# Shaping a minibinder for Regulator of ribonuclease activity B

Our target is Regulator of ribonuclease activity B from Idiomarina loihiensis: MSRDLNDLLTQSEETVQALIADGAETELLYEIEHHLASQDFTKLEKAAVELVKQGYHVDDADEFEDERGKRWFAFMAVTDAELDNDILNRQVREIAAIADECEVEYDGWGTLIEDEELDDEDLDDGEE

We start from this 73-residue minibinder: SRIFIGNPIEVPRELAVEIERILRRGGENALEEALEVIIANFRLPALRNYRIVRLRIEERNGRTFLEIRLRRR

Folding the sequences together gives this model.
């Protein structure tokens, strides 16, 4: 049901490395956004309840149709954490286990960082 | 300013080809069209709050991945 755990952990470690390479500081707390989805709203609600029990903040689910016309529901489970592989691997294992038990999809995580290099090169801010 | 960096997303090669065609056609809204395709295929509707700052397609051992960096709207 969930993606392969080894893939999730590898991708998580790559993301931590990418964030640090782009200027994230390992001593700071970042708002980690974990993404979950299902075609079955009831299954997704069960996963949301379990994630709240484990201390994650869960936003309201969004609804959308995919390219094949199938209806999906999705939400983010959010927590603050340092960008450390031991911490994030533990979260990934926990969320993957909940997703598997509830038969929902876990699509990985990401976060926001400050990046002055991209600000200098971002053409969308060229209005000034 | 803040950018979003997330896990690389594995995609079917056909989807990567479609994204490349959108970007090659160009136009003012090419990146927005690419983003809509990504959102529809990866169940990540929260990405509507973002725009693509950088999109890279990488091949690794016969598997295709999207590396996406986003800025909040």
């Amino acid at each position: 049901m969930s993606r392969d755990l080894n893939d999730l952990l590898t991708q998580s470690e790559e993301t931590v490395q990418a964030l640090i390479a782009d200027g994230a500081e390992t001593e700071l707390l970042y708002e980690i956004e974990h993404h979950l989805a299902s075609q079955d709203f009831t299954k997704l609600e069960k996963a949301a309840v379990e994630l709240v029990k484990q201390g994650y903040h869960v936003d309201d689910a969004d609804e959308f149709e995919d390219e094949r016309g199938k209806r999906w529901f999705a939400f983010m489970a959010v927590t603050d954490a340092e960008l450390d592989n031991d911490i994030l691997n533990r979260q990934v294992r926990e969320i993957a286990a909940i997703a598997d038990e509830c038969e929902v999809e876990y699509d990985g995580w990401g976060t926001l960082i400050e990046d002055e290099e991209l600000d200098d090169e971002d053409l969308d801010d060229g209005e000034e | 300013s803040r950018i979003f960096i997330g896990n690389p997303i594995e995609v079917p090669r056909e989807l990567a080809v479609e994204i490349e065609r959108i970007l090659r056609r160009g136009g003012e809204n090419a990146l927005e069209e690419a983003l809509e395709v990504i959102i529809a295929n990866f169940r990540l509707p929260a990405l509507r709050n973002y725009r693509i700052v950088r999109l890279r397609i990488e091949e690794r051992n016969g598997r295709t991945f999207l590396e996406i960096r986003l800025r909040r709207r």

Every structure and effect we discuss is predicted by computer, not measured.

## The first two strands

Trial 1 combines R2F, I3G, Y50D and R51A. Binder R2 lies against target L112, I113 and E114, while I3 pairs its backbone with I113 and touches D115 and L118. Binder Y50 and R51 have no consistent partners. The design ranks far lower, and the binder cannot be placed reliably. Glycine may loosen the first strand, but we cannot single out one mutation.

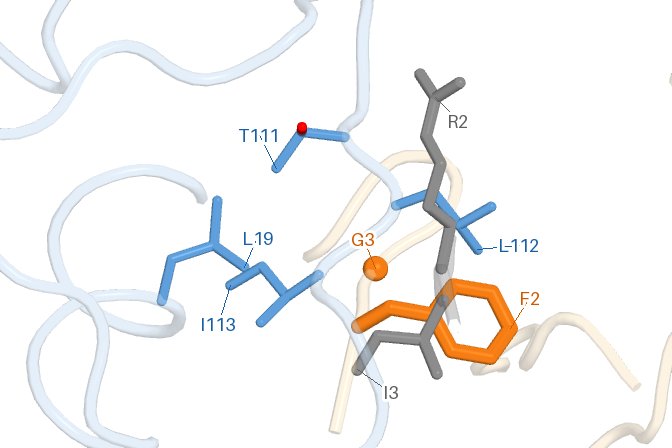
I3G and R2F near target L19, T111, L112 and I113, with the old binder overlaid on the new pose, old side chains gray, new ones orange and target residues blue. These views use one predicted model apiece and draw its polar contacts as dashes; some don't hold up in repeat predictions, and the text doesn't count them.

Trial 2 returns to the start, still our parent, and makes just R51Q, at a position without lasting target contact. This is predicted to be harmless. Glutamine finds no partner either, so the arginine seems dispensable. With no gain, the parent stays.

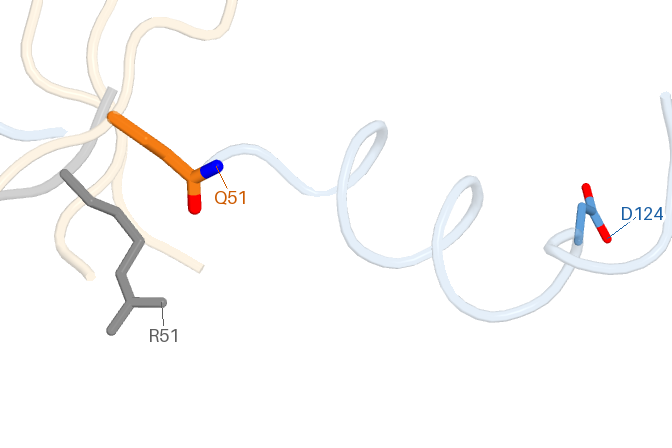
R51Q, shown with target D124.

Trial 3, R2P, replaces the arginine lying along target L112 to E114. The ranking hardly moves, and the parent stays. Proline touches only L112 and the binder shifts, so new contacts elsewhere, such as binder F4 with target H35, may offset the losses.

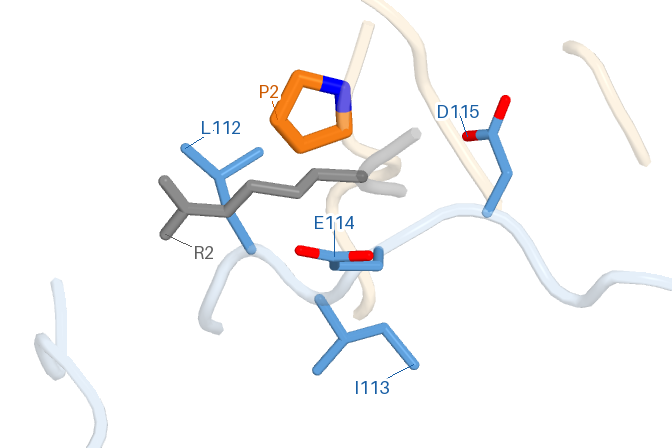
R2P beside target L112, I113, E114 and D115.

## Where the first strand meets its loop

Trial 4 is G6F, at a glycine that just grazes target T15, W109 and G110. It is predicted to be helpful and gives us a new parent. The ring rests against target H35, G108 and W109, probably filling space that glycine leaves empty.

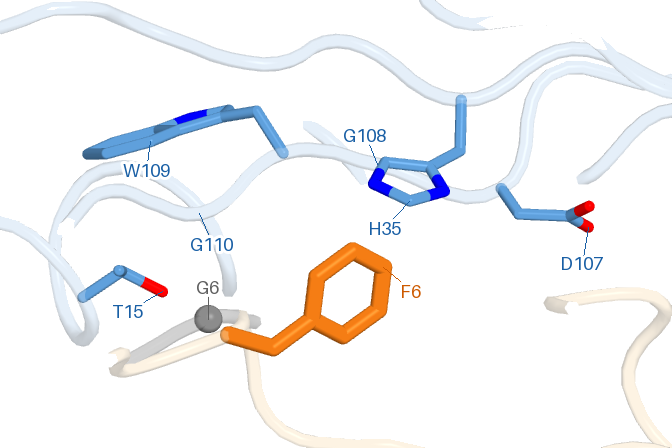
G6F among target T15, H35 and D107 to G110.

Now add a hydroxyl to that ring, keeping those three neighbors in mind. Trial 5, F6Y, ranks far lower, so phenylalanine stays. Tyrosine keeps the contacts and adds a hydrogen bond to the backbone of target D107, but binder R43 leaves target A37 and F64. Perhaps accommodating the hydroxyl disturbs the adjoining patch.

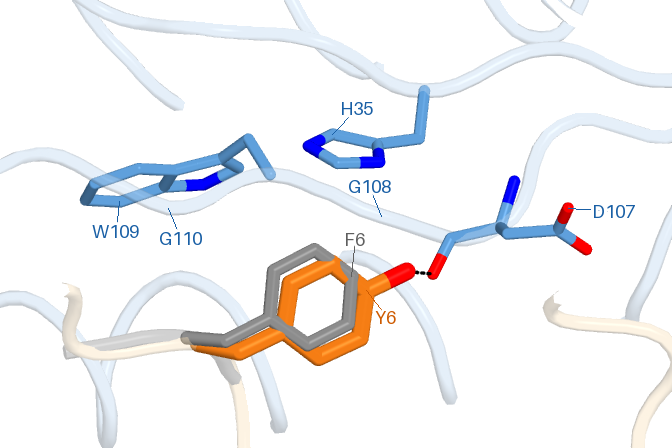
F6Y with target H35 and D107 to G110.

Trial 6 makes F4I, F6I, N7R and P8F. The parent's two rings cover target E33, H35 and G108 to L112, its N7 hydrogen-bonds to the W109 backbone, and its P8 touches Q11. The set is predicted to be severely damaging and is dropped. Binder residues 4 and 6 take over the backbone pairing of residues 3 and 5. The strand has apparently slipped by one position, possibly for want of its aromatic anchors.

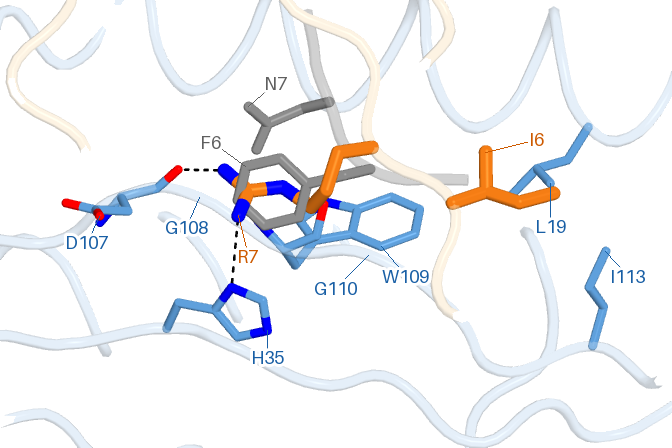
N7R and F6I amid target L19, H35, D107, W109 and I113.

## The first strand and the patch around target F64

Trial 7 brings together I3E, F4Y, A40R and R43K. Binder I3 meets target I113 and D115, F4 covers E33 and G110 to L112, and A40 touches E67. Binder R43 lies on A37, F64 and W72 and forms a salt bridge with D107.

This design ranks higher and becomes the parent. E3 preserves the backbone pairing, and Y4 hydrogen-bonds to target E33 and H35. R40 bonds to the target's E65 backbone, while K43 forms a salt bridge with E67. The added polar contacts plausibly help, though the credit belongs to the group.

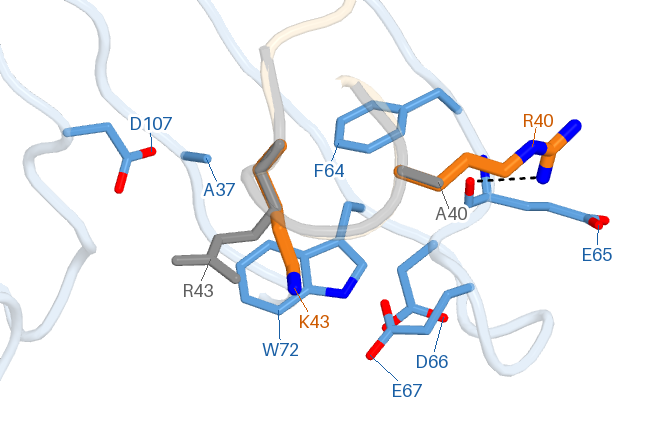
R43K and A40R with target A37, F64 to E67, W72 and D107.

Trial 8 makes S1M, E3Y, P8N and K43H. The first three old residues contact target D115, I113 and Q11 respectively, and K43 sits on the F64 patch. The combination is predicted to be tolerated, without displacing the parent. Y3 now hydrogen-bonds to target E33 and H35, and H43 to E105. The strand appears to slide, with the new tyrosine standing in for Y4.

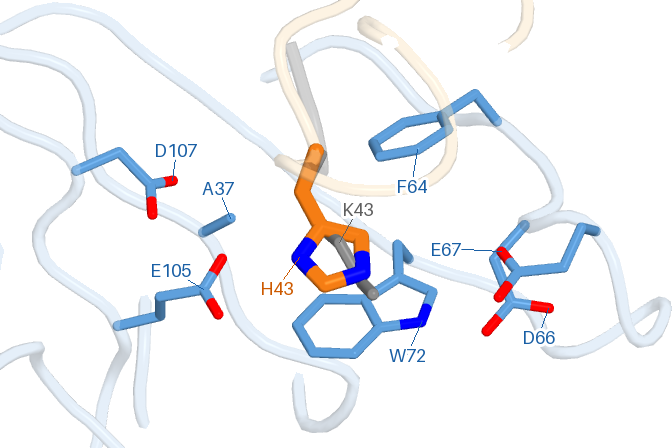
K43H near target F64, E67, W72 and E105.

What about P45W? Trial 9 replaces a loop proline nestled against target D62, F64 and A74. It is predicted to be harmful, and proline stays. Tryptophan hydrogen-bonds to D62 but gives up A74, and binder R40 loses target E65 to E67. The bulky ring may push this region out of place.

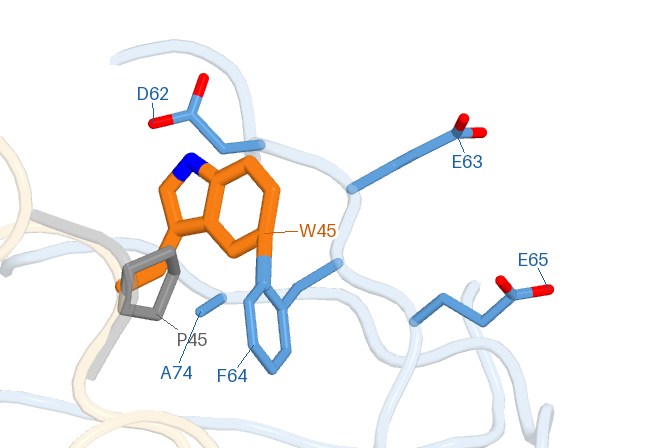
P45W beside target D62 to E65 and A74.

## Around target Q11 and W109

Trial 10 takes P8N on its own, replacing the proline that touches target Q11. It ranks far below the parent and is discarded. The new residue's backbone hydrogen-bonds to target Q11 and T15, but the binder shifts and its R2 loses L112 and I113. Proline may help keep the strand aligned, and the companion mutations in trial 8 may have compensated for its absence.

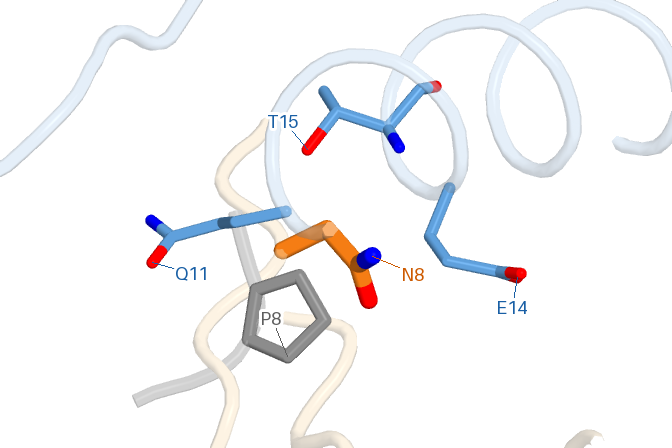
P8N with target Q11, E14 and T15.

Trial 11 combines Y4V, F6I, N7A and L44R. Binder Y4, F6 and L44 all contact target H35, while N7 meets Q11, G108 and W109. Together they are predicted to be very harmful, so the parent stands. No dependable pose emerges, and I can only suggest that losing both rings matters, as it may in trial 6.

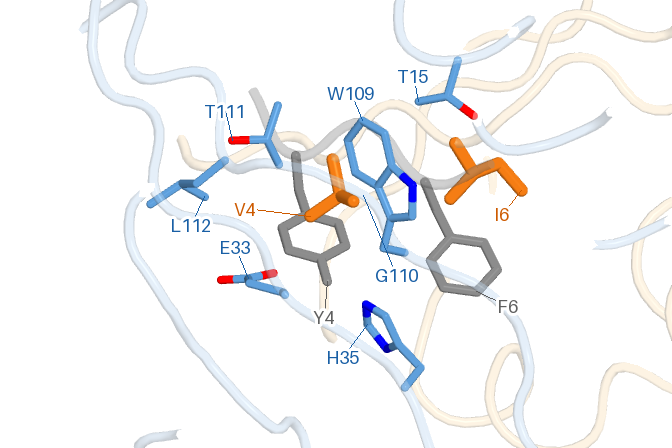
Y4V and F6I near target E33, H35 and W109 to L112.

Trial 12 is N7M. This asparagine bonds to the target's W109 backbone through both its side chain and its main chain. The mutation is predicted to be advantageous, and we carry it forward. Methionine retains the main-chain bond and spreads across target L8, Q11, S12, G108 and W109. That broader packing probably outweighs the lost side-chain hydrogen bond.

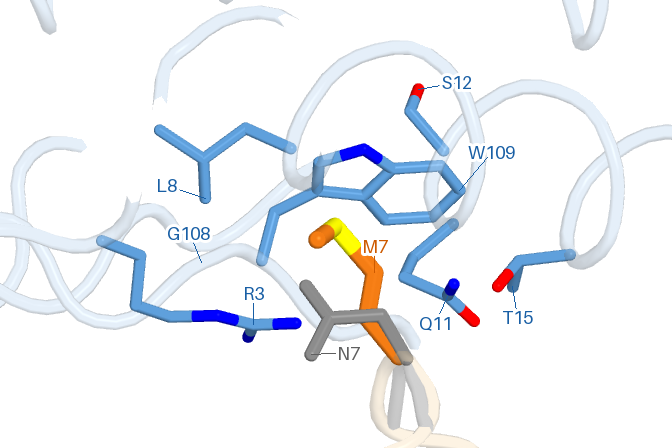
N7M among target L8, Q11, S12, G108 and W109.

## Side chains facing target I113 and F64

Trial 13, I5V, shortens a residue that touches target L19 and I113 and pairs with the T111 backbone. It ranks slightly higher and becomes the parent. Valine makes the same contacts, so they don't explain the small gain.

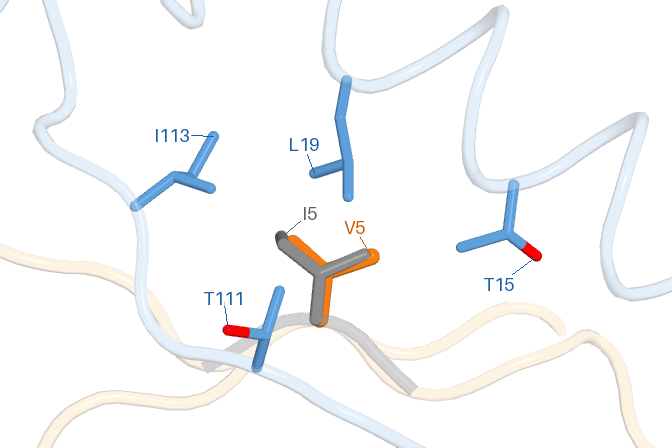
I5V with target T15, L19, T111 and I113.

Trial 14, E3I, restores isoleucine where glutamate pairs with the backbone of target I113 and sits near the similarly charged D115. The effect is predicted to be neutral, and E3 stays. Isoleucine keeps the pairing and adds target L118, which suggests that the backbone matters more here than the charge.

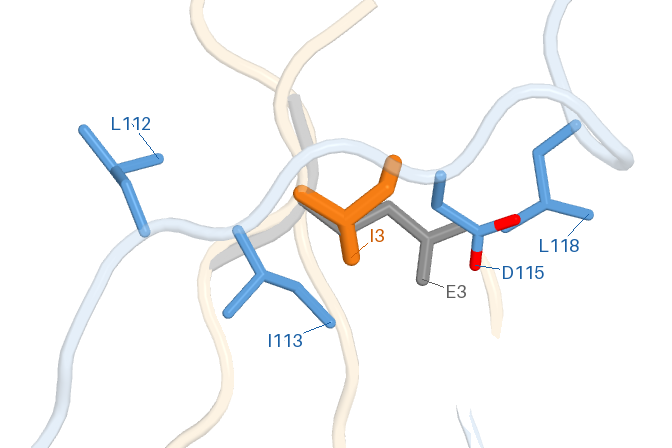
E3I beside target L112, I113, D115 and L118.

Trial 15 is K43M, at a lysine now resting on target A37, F64, D66 and W72. It ranks lower and is set aside. Methionine keeps the nonpolar partners but loses D66. In these acidic surroundings, a polar or positive tip is probably useful.

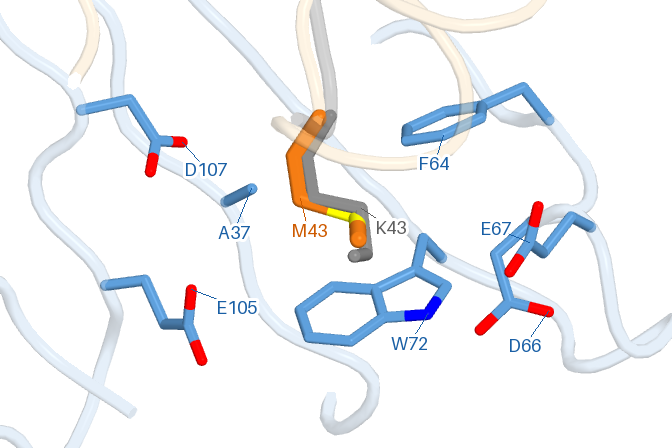
K43M with target A37, F64, D66 and W72.

## The whole interface

The best design comes from trial 13 and ranks far above the start. It carries I3E, F4Y, I5V, G6F, N7M, A40R and R43K: SREYVFMPIEVPRELAVEIERILRRGGENALEEALEVIIRNFKLPALRNYRIVRLRIEERNGRTFLEIRLRRR

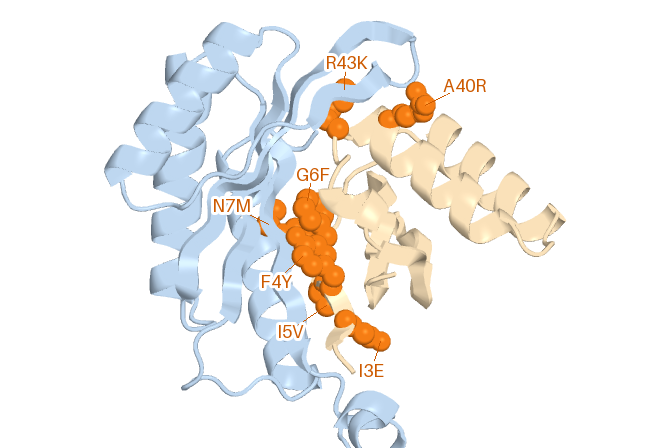
The final complex, with the target pale blue, the binder pale orange and side chains that differ from the start as orange spheres.

So what does this target want? The predictions favor a binder strand whose backbone pairs with target D115, I113, T111 and W109 through positions 1, 3, 5 and 7. The clearest side-chain gains are phenylalanine at 6 and methionine at 7, with a slight preference for valine at 5. They also favor keeping proline at 8 and, less certainly, an aromatic at 4. Positions 2 and 3 are more forgiving.

At the target's F64 patch, the predictions favor compact proline at binder position 45 and a long, polar-tipped residue at 43. Arginine at 40, like tyrosine at 4, is supported only as part of a group. They argue against tyrosine at 6, asparagine alone at 8, methionine at 43, tryptophan at 45, and combinations that strip both rings from the first strand.